The target here is a cupin from the bacterium Neomicrococcus, a small protein of the β-barrel type, and the sequence shown may be only one domain of it. The binder is a nanobody, and its residues are numbered straight along the chain, not by an antibody scheme.

Target sequence: MTKQSQEQVDRYIALMERQTSEGPTKHAVHELVRDGQLSQLLVYLAEGGQLSDHPKPPAAALQVLRGTITVAWTGENGVAQQEEIATGDLFVLPNAVHNVSPLGGAACFLLTRVVA

Starting nanobody: QVQLQESGGGLVMTGGSLRLSCAVSGRTSDVKALAWFRQAPGKEREFVSGMLLLIDAKYSADSVKDRFTISRDKTKNTVYLQMNSLKPEDTAVYYCAADTVNTVSISDNPDAYDYWGQGTQVTVSS

The site is a mostly greasy patch with polar edges. Target strand residues H27 to E31 run through the middle, with L41, V43 and R113 on neighbouring strands. A helix carrying L15, M16 and Q19 flanks one side, and the loop residues P24, T25, L51 and H54 fill in the rim. In the starting design, the binder's CDR2 lays L54 and I55 over the strands, A57 against H27, and Y59 against P24 and T25. Its CDR3 sends V104 between the strands and the helix, while S105 hydrogen-bonds around Q19, T25 and H27, and D108 touches P24. Nothing here was tested at the bench: the structures and the binding outcomes alike are computed.

Trial 1 is A57->S, in CDR2. If the binder takes on this swap, its engagement with the target will likely be strongly enhanced. A57 only rests against target H27; S57 keeps that contact and adds a hydrogen bond to the same histidine. A small hydroxyl beside a polar ring is a plausible reason for the gain. S57 is carried forward into the running best.

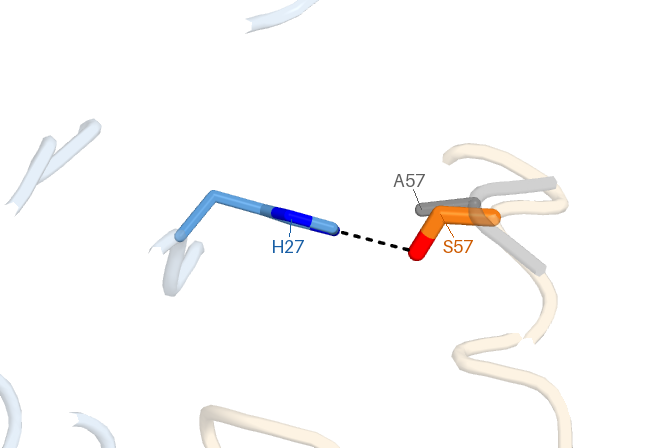
A57->S in close-up beside target H27, with the old side chain in gray, the new one in orange and the target in blue. Each close-up shows one of several predicted models, with close polar atoms joined by dashes; the text follows the consensus of the predictions, so the two can differ.

Trial 2 joins Y59->F/S107->D. Our calculations indicate that the pair strongly disfavors complex formation with the target. F59 still packs on target P24 and T25, as Y59 does, so what goes is the tyrosine's hydroxyl. S107 barely reaches P24, and D107 has no steady contact at all. Nearby, S105 loses its hydrogen bond to T25, which may be part of the cost, but the trial can't say which swap is to blame. The running best stays put.

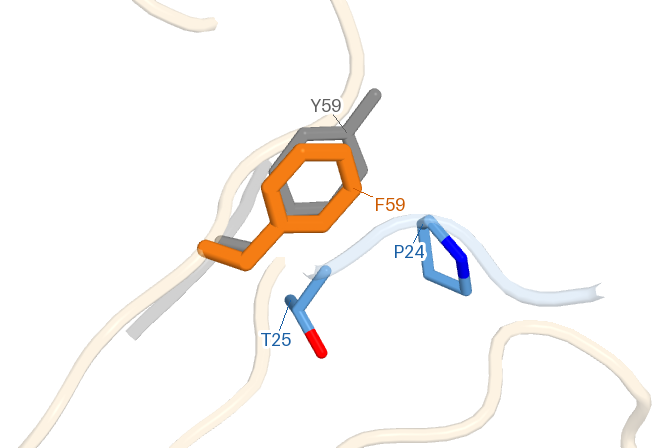
Y59->F in close-up, with target P24 and T25.

Trial 3 is L54->I/S57->F, both in CDR2. In terms of binding the target, the pair presumably makes the binder far inferior to the running best. I54 still packs on V29, E31 and L41 but no longer on H30. F57 gives up the serine's hydrogen bond to H27, though it keeps packing there and reaches L51 as well. Leucine and isoleucine are equally greasy, so a change of shape at 54 may matter; so may the lost hydrogen bond at 57. The two aren't separated here, and neither is kept.

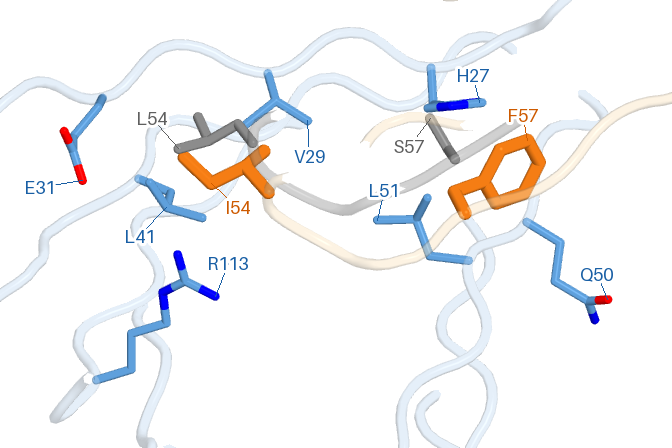
L54->I and S57->F in close-up, with target H27, V29, E31, L41, Q50, L51 and R113.

Trial 4 pairs I55->R/D108->S. Predicted call: strongly reduces binding. In the running best, I55 sits on target V29 and D108 on P24. With the pair in place, the model can't settle on a reliable arrangement of the complex, so there are no new contacts to read. Putting a charged side chain against a valine is a likely problem, though the part played by D108->S stays open. Both swaps are dropped.

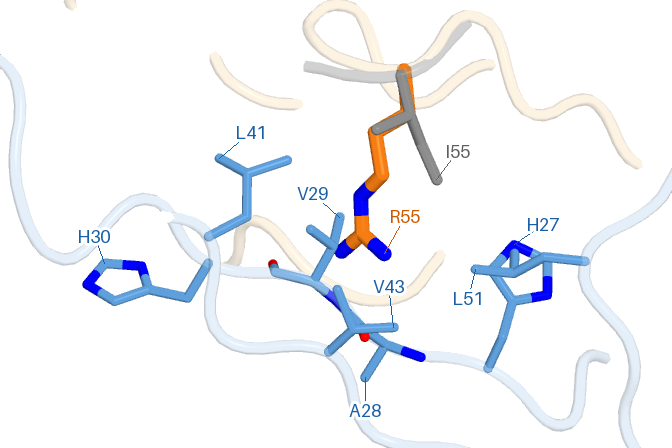
I55->R laid onto the earlier design's pose, with target H27, A28, V29, H30, L41, V43 and L51.

Trial 5 is D108->T, in CDR3. If the binder takes on this swap, its engagement with the target will likely be impaired. T108 packs on P24 just as D108 does. Elsewhere, L54 gains a backbone hydrogen bond to R113 and I55 touches L51, while N102 loses its backbone hydrogen bond to Q19. That is a mixed ledger, and the contacts don't really explain the drop. D108 stays.

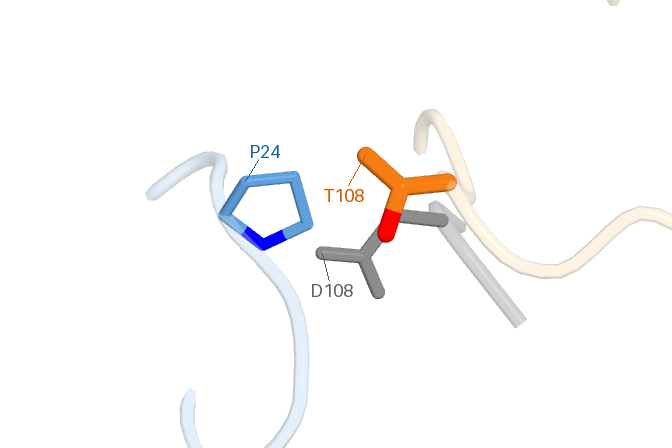
D108->T in close-up, with target P24.

Trial 6 is S105->T. Our calculations indicate that it disfavors complex formation with the target. S105 is a busy residue: its side chain hydrogen-bonds to T25 and to the backbone of H27, its own backbone bonds to Q19, and it packs on Q19 and A28. T105 keeps both side-chain hydrogen bonds but loses the backbone one and the contact with A28. The extra methyl group is probably a squeeze in a tight spot. The serine is retained.

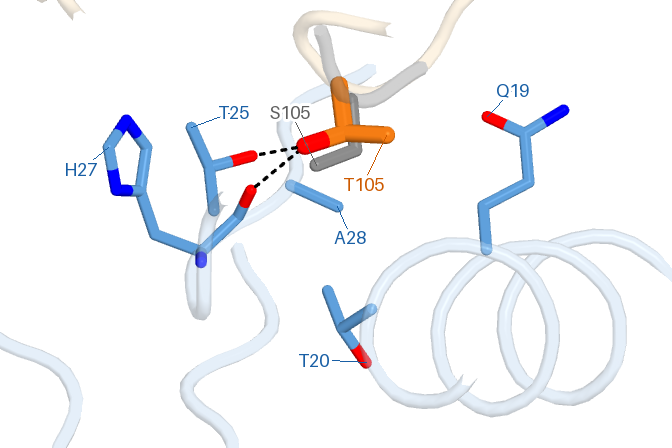
S105->T in close-up, with target Q19, T20, T25, H27 and A28.

Trial 7 is V104->I, next door. In terms of binding the target, this swap presumably makes the binder inferior to the running best. V104 packs on L15, M16, Q19, A28 and H30, and its backbone bonds to Q19 and V29. I104 holds on to the V29 backbone pairing and the Q19 packing, but the rest of that list goes. The added bulk, small as it is, seems to fit poorly between helix and strand. V104 remains.

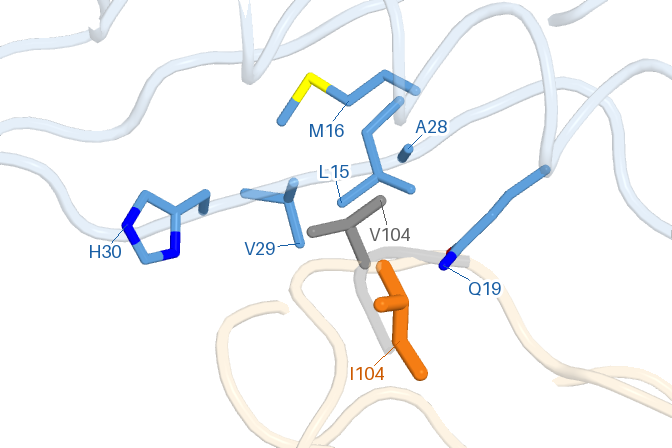
V104->I in close-up, with target L15, M16, Q19, A28, V29 and H30.

Trial 8 returns to D108, this time as D108->P. Predicted call: strongly reduces binding. P108 still packs on target P24, so the direct contact survives. The changes lie elsewhere: L54 no longer packs on H30, and S105 trades its hydrogen bond to T25 for one to Q19. Proline stiffens a backbone, so it may be disturbing the shape of the CDR3 loop. The running best keeps its aspartate.

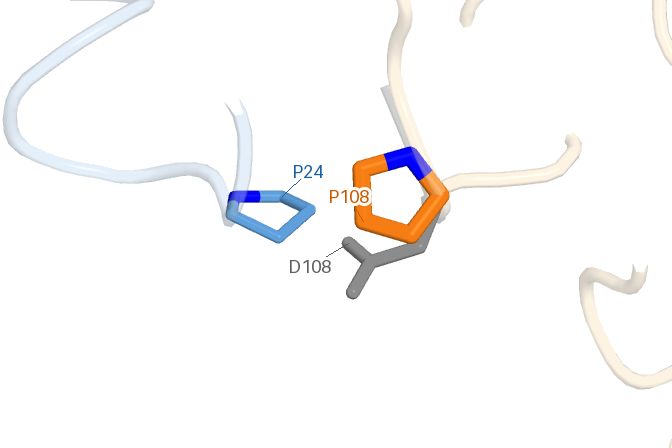
D108->P in close-up, with target P24.

Trial 9 is I55->T, on its own. If the binder takes on this swap, its engagement with the target will likely be badly impaired. I55 packs on V29; with T55 the model again gives no trustworthy placement, so the new contacts can't be read. Threonine is smaller and more polar than isoleucine, and probably covers a greasy strand less well. I55 stays.

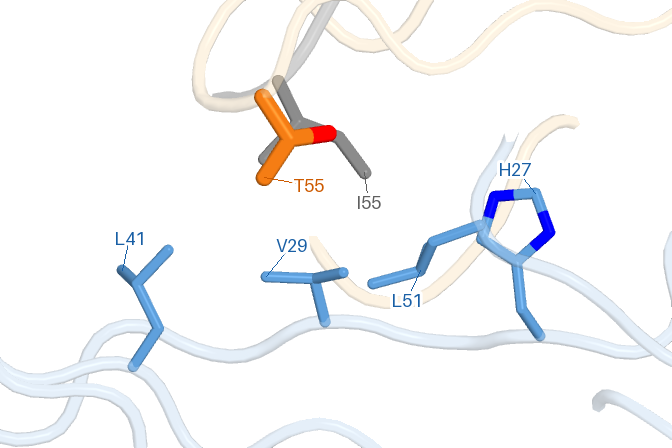
I55->T in close-up, with target H27, V29, L41 and L51.

Trial 10 is S105->M. Our calculations indicate that it disfavors complex formation with the target. M105 packs widely, on Q19, T20, G23, T25 and A28, yet it has none of the hydrogen bonds that S105 makes to Q19, T25 and H27. More surface touched doesn't seem to repay the polar contacts given up. Serine is kept once more.

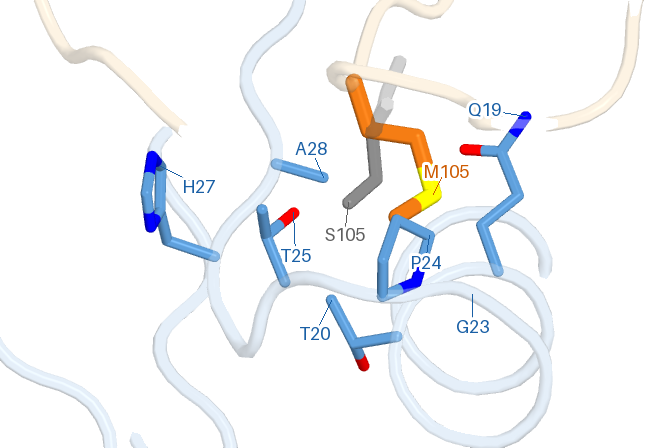
S105->M in close-up, with target Q19, T20, G23, P24, T25, H27 and A28.

Trial 11 is A33->I, in CDR1. In terms of binding the target, this swap presumably makes the binder superior to the running best. Neither A33 nor I33 has a steady contact with the target, so the interface doesn't explain the result. A larger greasy side chain might steady the binder's own loops, but that is a guess. I33 joins the running best.

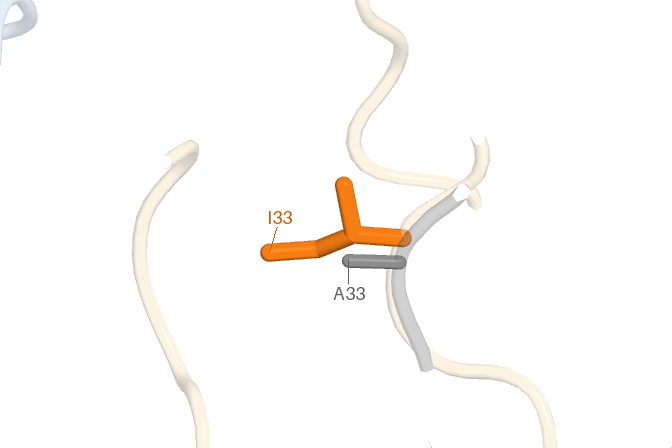
A33->I in close-up; no target residue lies close enough to be drawn.

Trial 12 combines S105->Y/S107->G. Predicted call: strongly reduces binding. S105 brings its usual set of hydrogen bonds, and S107 only grazes P24. With Y105 and G107 the modelled complex is too uncertain to interpret. A bulky ring where a small serine sits is the likelier suspect, but the glycine isn't cleared. Neither swap is adopted.

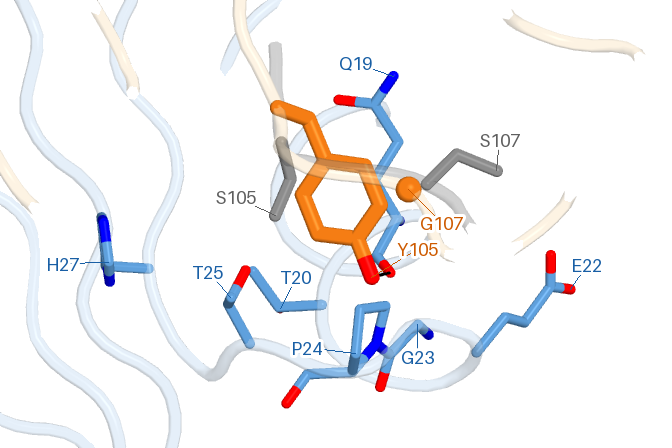
S105->Y and S107->G in close-up, with target Q19, T20, E22, G23, P24, T25 and H27.

Trial 13 is L54->D. If the binder takes on this swap, its engagement with the target will likely be impaired. L54 packs on V29, H30, E31 and L41. D54 keeps only L41, gains a backbone hydrogen bond to R113, and places its negative charge near the target's own negative E31. Repulsion and lost greasy contact both fit the drop. L54 stays.

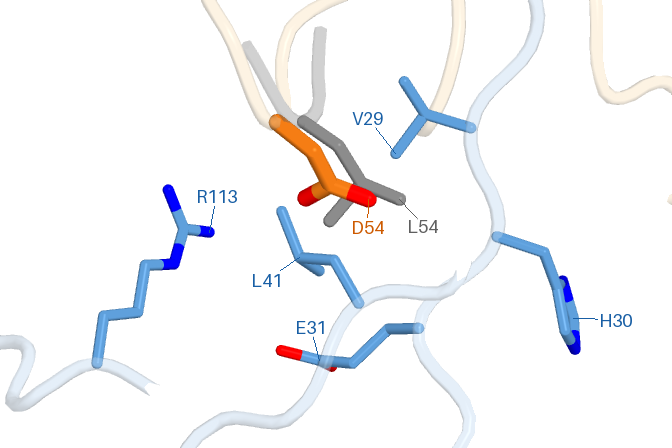
L54->D in close-up, with target V29, H30, E31, L41 and R113.

Trial 14 is L52->V, also in CDR2. Our calculations indicate that it strongly disfavors complex formation with the target. L52 packs on V29, whereas V52 comes only faintly near H27. Valine is shorter, and presumably doesn't reach far enough. The leucine is kept.

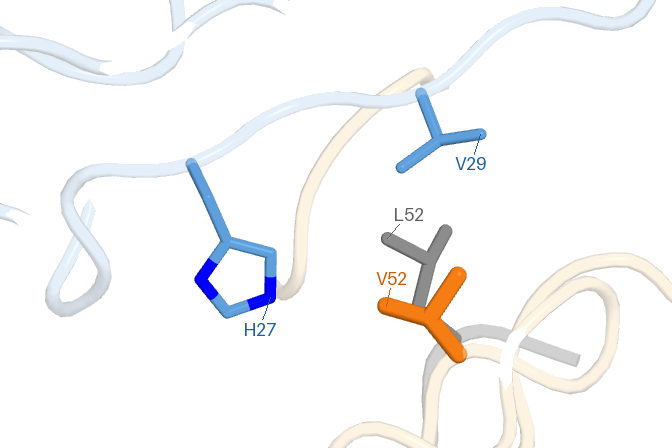
L52->V in close-up, with target H27 and V29.

Trial 15 tries S105->M again, now with I33 in the background. In terms of binding the target, it presumably makes the binder far inferior to the running best. M105 touches Q19, G23, P24, T25 and A28, and again the serine's hydrogen bonds are gone. The likely reason is the same as before: greasy contact standing in for polar contact. S105 holds its place.

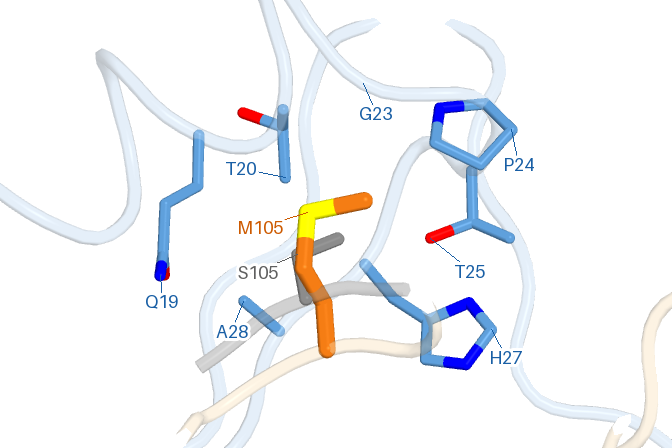
S105->M in close-up on the I33 background, with target Q19, T20, G23, P24, T25, H27 and A28.

Trial 16 joins K32->R/S57->F. Predicted call: enhances binding. K32 has no steady target contact, while R32 forms a salt bridge with E31. F57 loses the serine's hydrogen bond to H27 but packs on T25, H27 and L51. N102 also picks up a side-chain hydrogen bond to the backbone of E31, while V104 loses its packing on L15 and M16. The new charge pairing is a sensible reason for the gain, but the swaps arrive together, so neither gets sole credit. Both are carried forward.

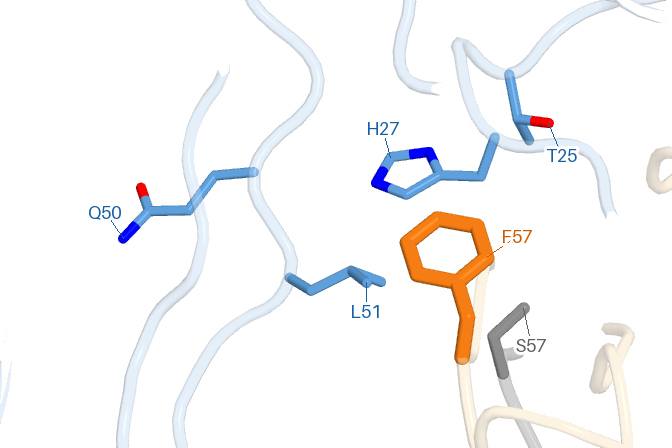
S57->F in close-up, with target T25, H27, Q50 and L51.

Trial 17 is L54->E/F57->Q. If the binder takes on this pair, its engagement with the target will likely be impaired. E54 gains a salt bridge with R113, but it also sits near the like-charged E31 and no longer packs on V29. Q57 still packs on H27 and L51 and hydrogen-bonds to the backbone of S52, but leaves T25. Swapping greasy contact for polar contact probably costs more than it returns, though the two effects can't be split. The running best is unchanged.

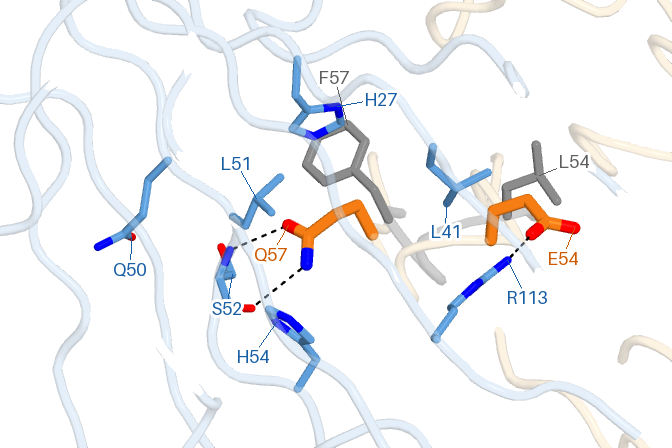
L54->E and F57->Q in close-up, with target H27, L41, Q50, L51, S52, H54 and R113.

So the overall best is the design from trial 16, which carries R32, I33 and F57 and is predicted to bind far better than the start.

Final nanobody: QVQLQESGGGLVMTGGSLRLSCAVSGRTSDVRILAWFRQAPGKEREFVSGMLLLIDFKYSADSVKDRFTISRDKTKNTVYLQMNSLKPEDTAVYYCAADTVNTVSISDNPDAYDYWGQGTQVTVSS

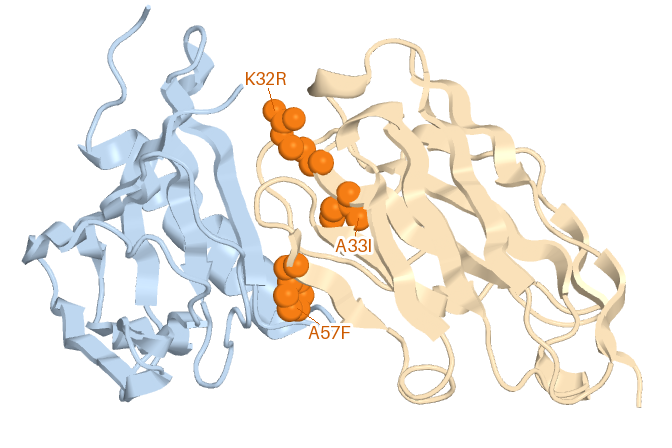
The whole final complex, target in pale blue and binder in pale orange, with the side chains that differ from the start as orange spheres.

What does this target want from a binder? The predictions favor a greasy CDR2 over the strands: leucine at 52 and 54, isoleucine at 55. Shortening L52 or making I55 polar looks costly, and an acid at 54 meets E31, even when it can also pair with R113. Position 57 is more forgiving: serine beats alanine through H27, and phenylalanine does well alongside R32 but poorly alongside I54. An arginine at 32 looks useful opposite E31, with the caveat that it was only tried together with F57. In CDR3, keep 105 small and able to hydrogen-bond, since threonine, methionine and (with G107) tyrosine all fall short, and keep valine at 104. Keep D108 too, although its contact with P24 doesn't show why. Y59 is best left alone, on the thinner evidence of one paired trial. I33 helps for reasons the interface doesn't reveal. Whether any of these designs really binds is still unknown.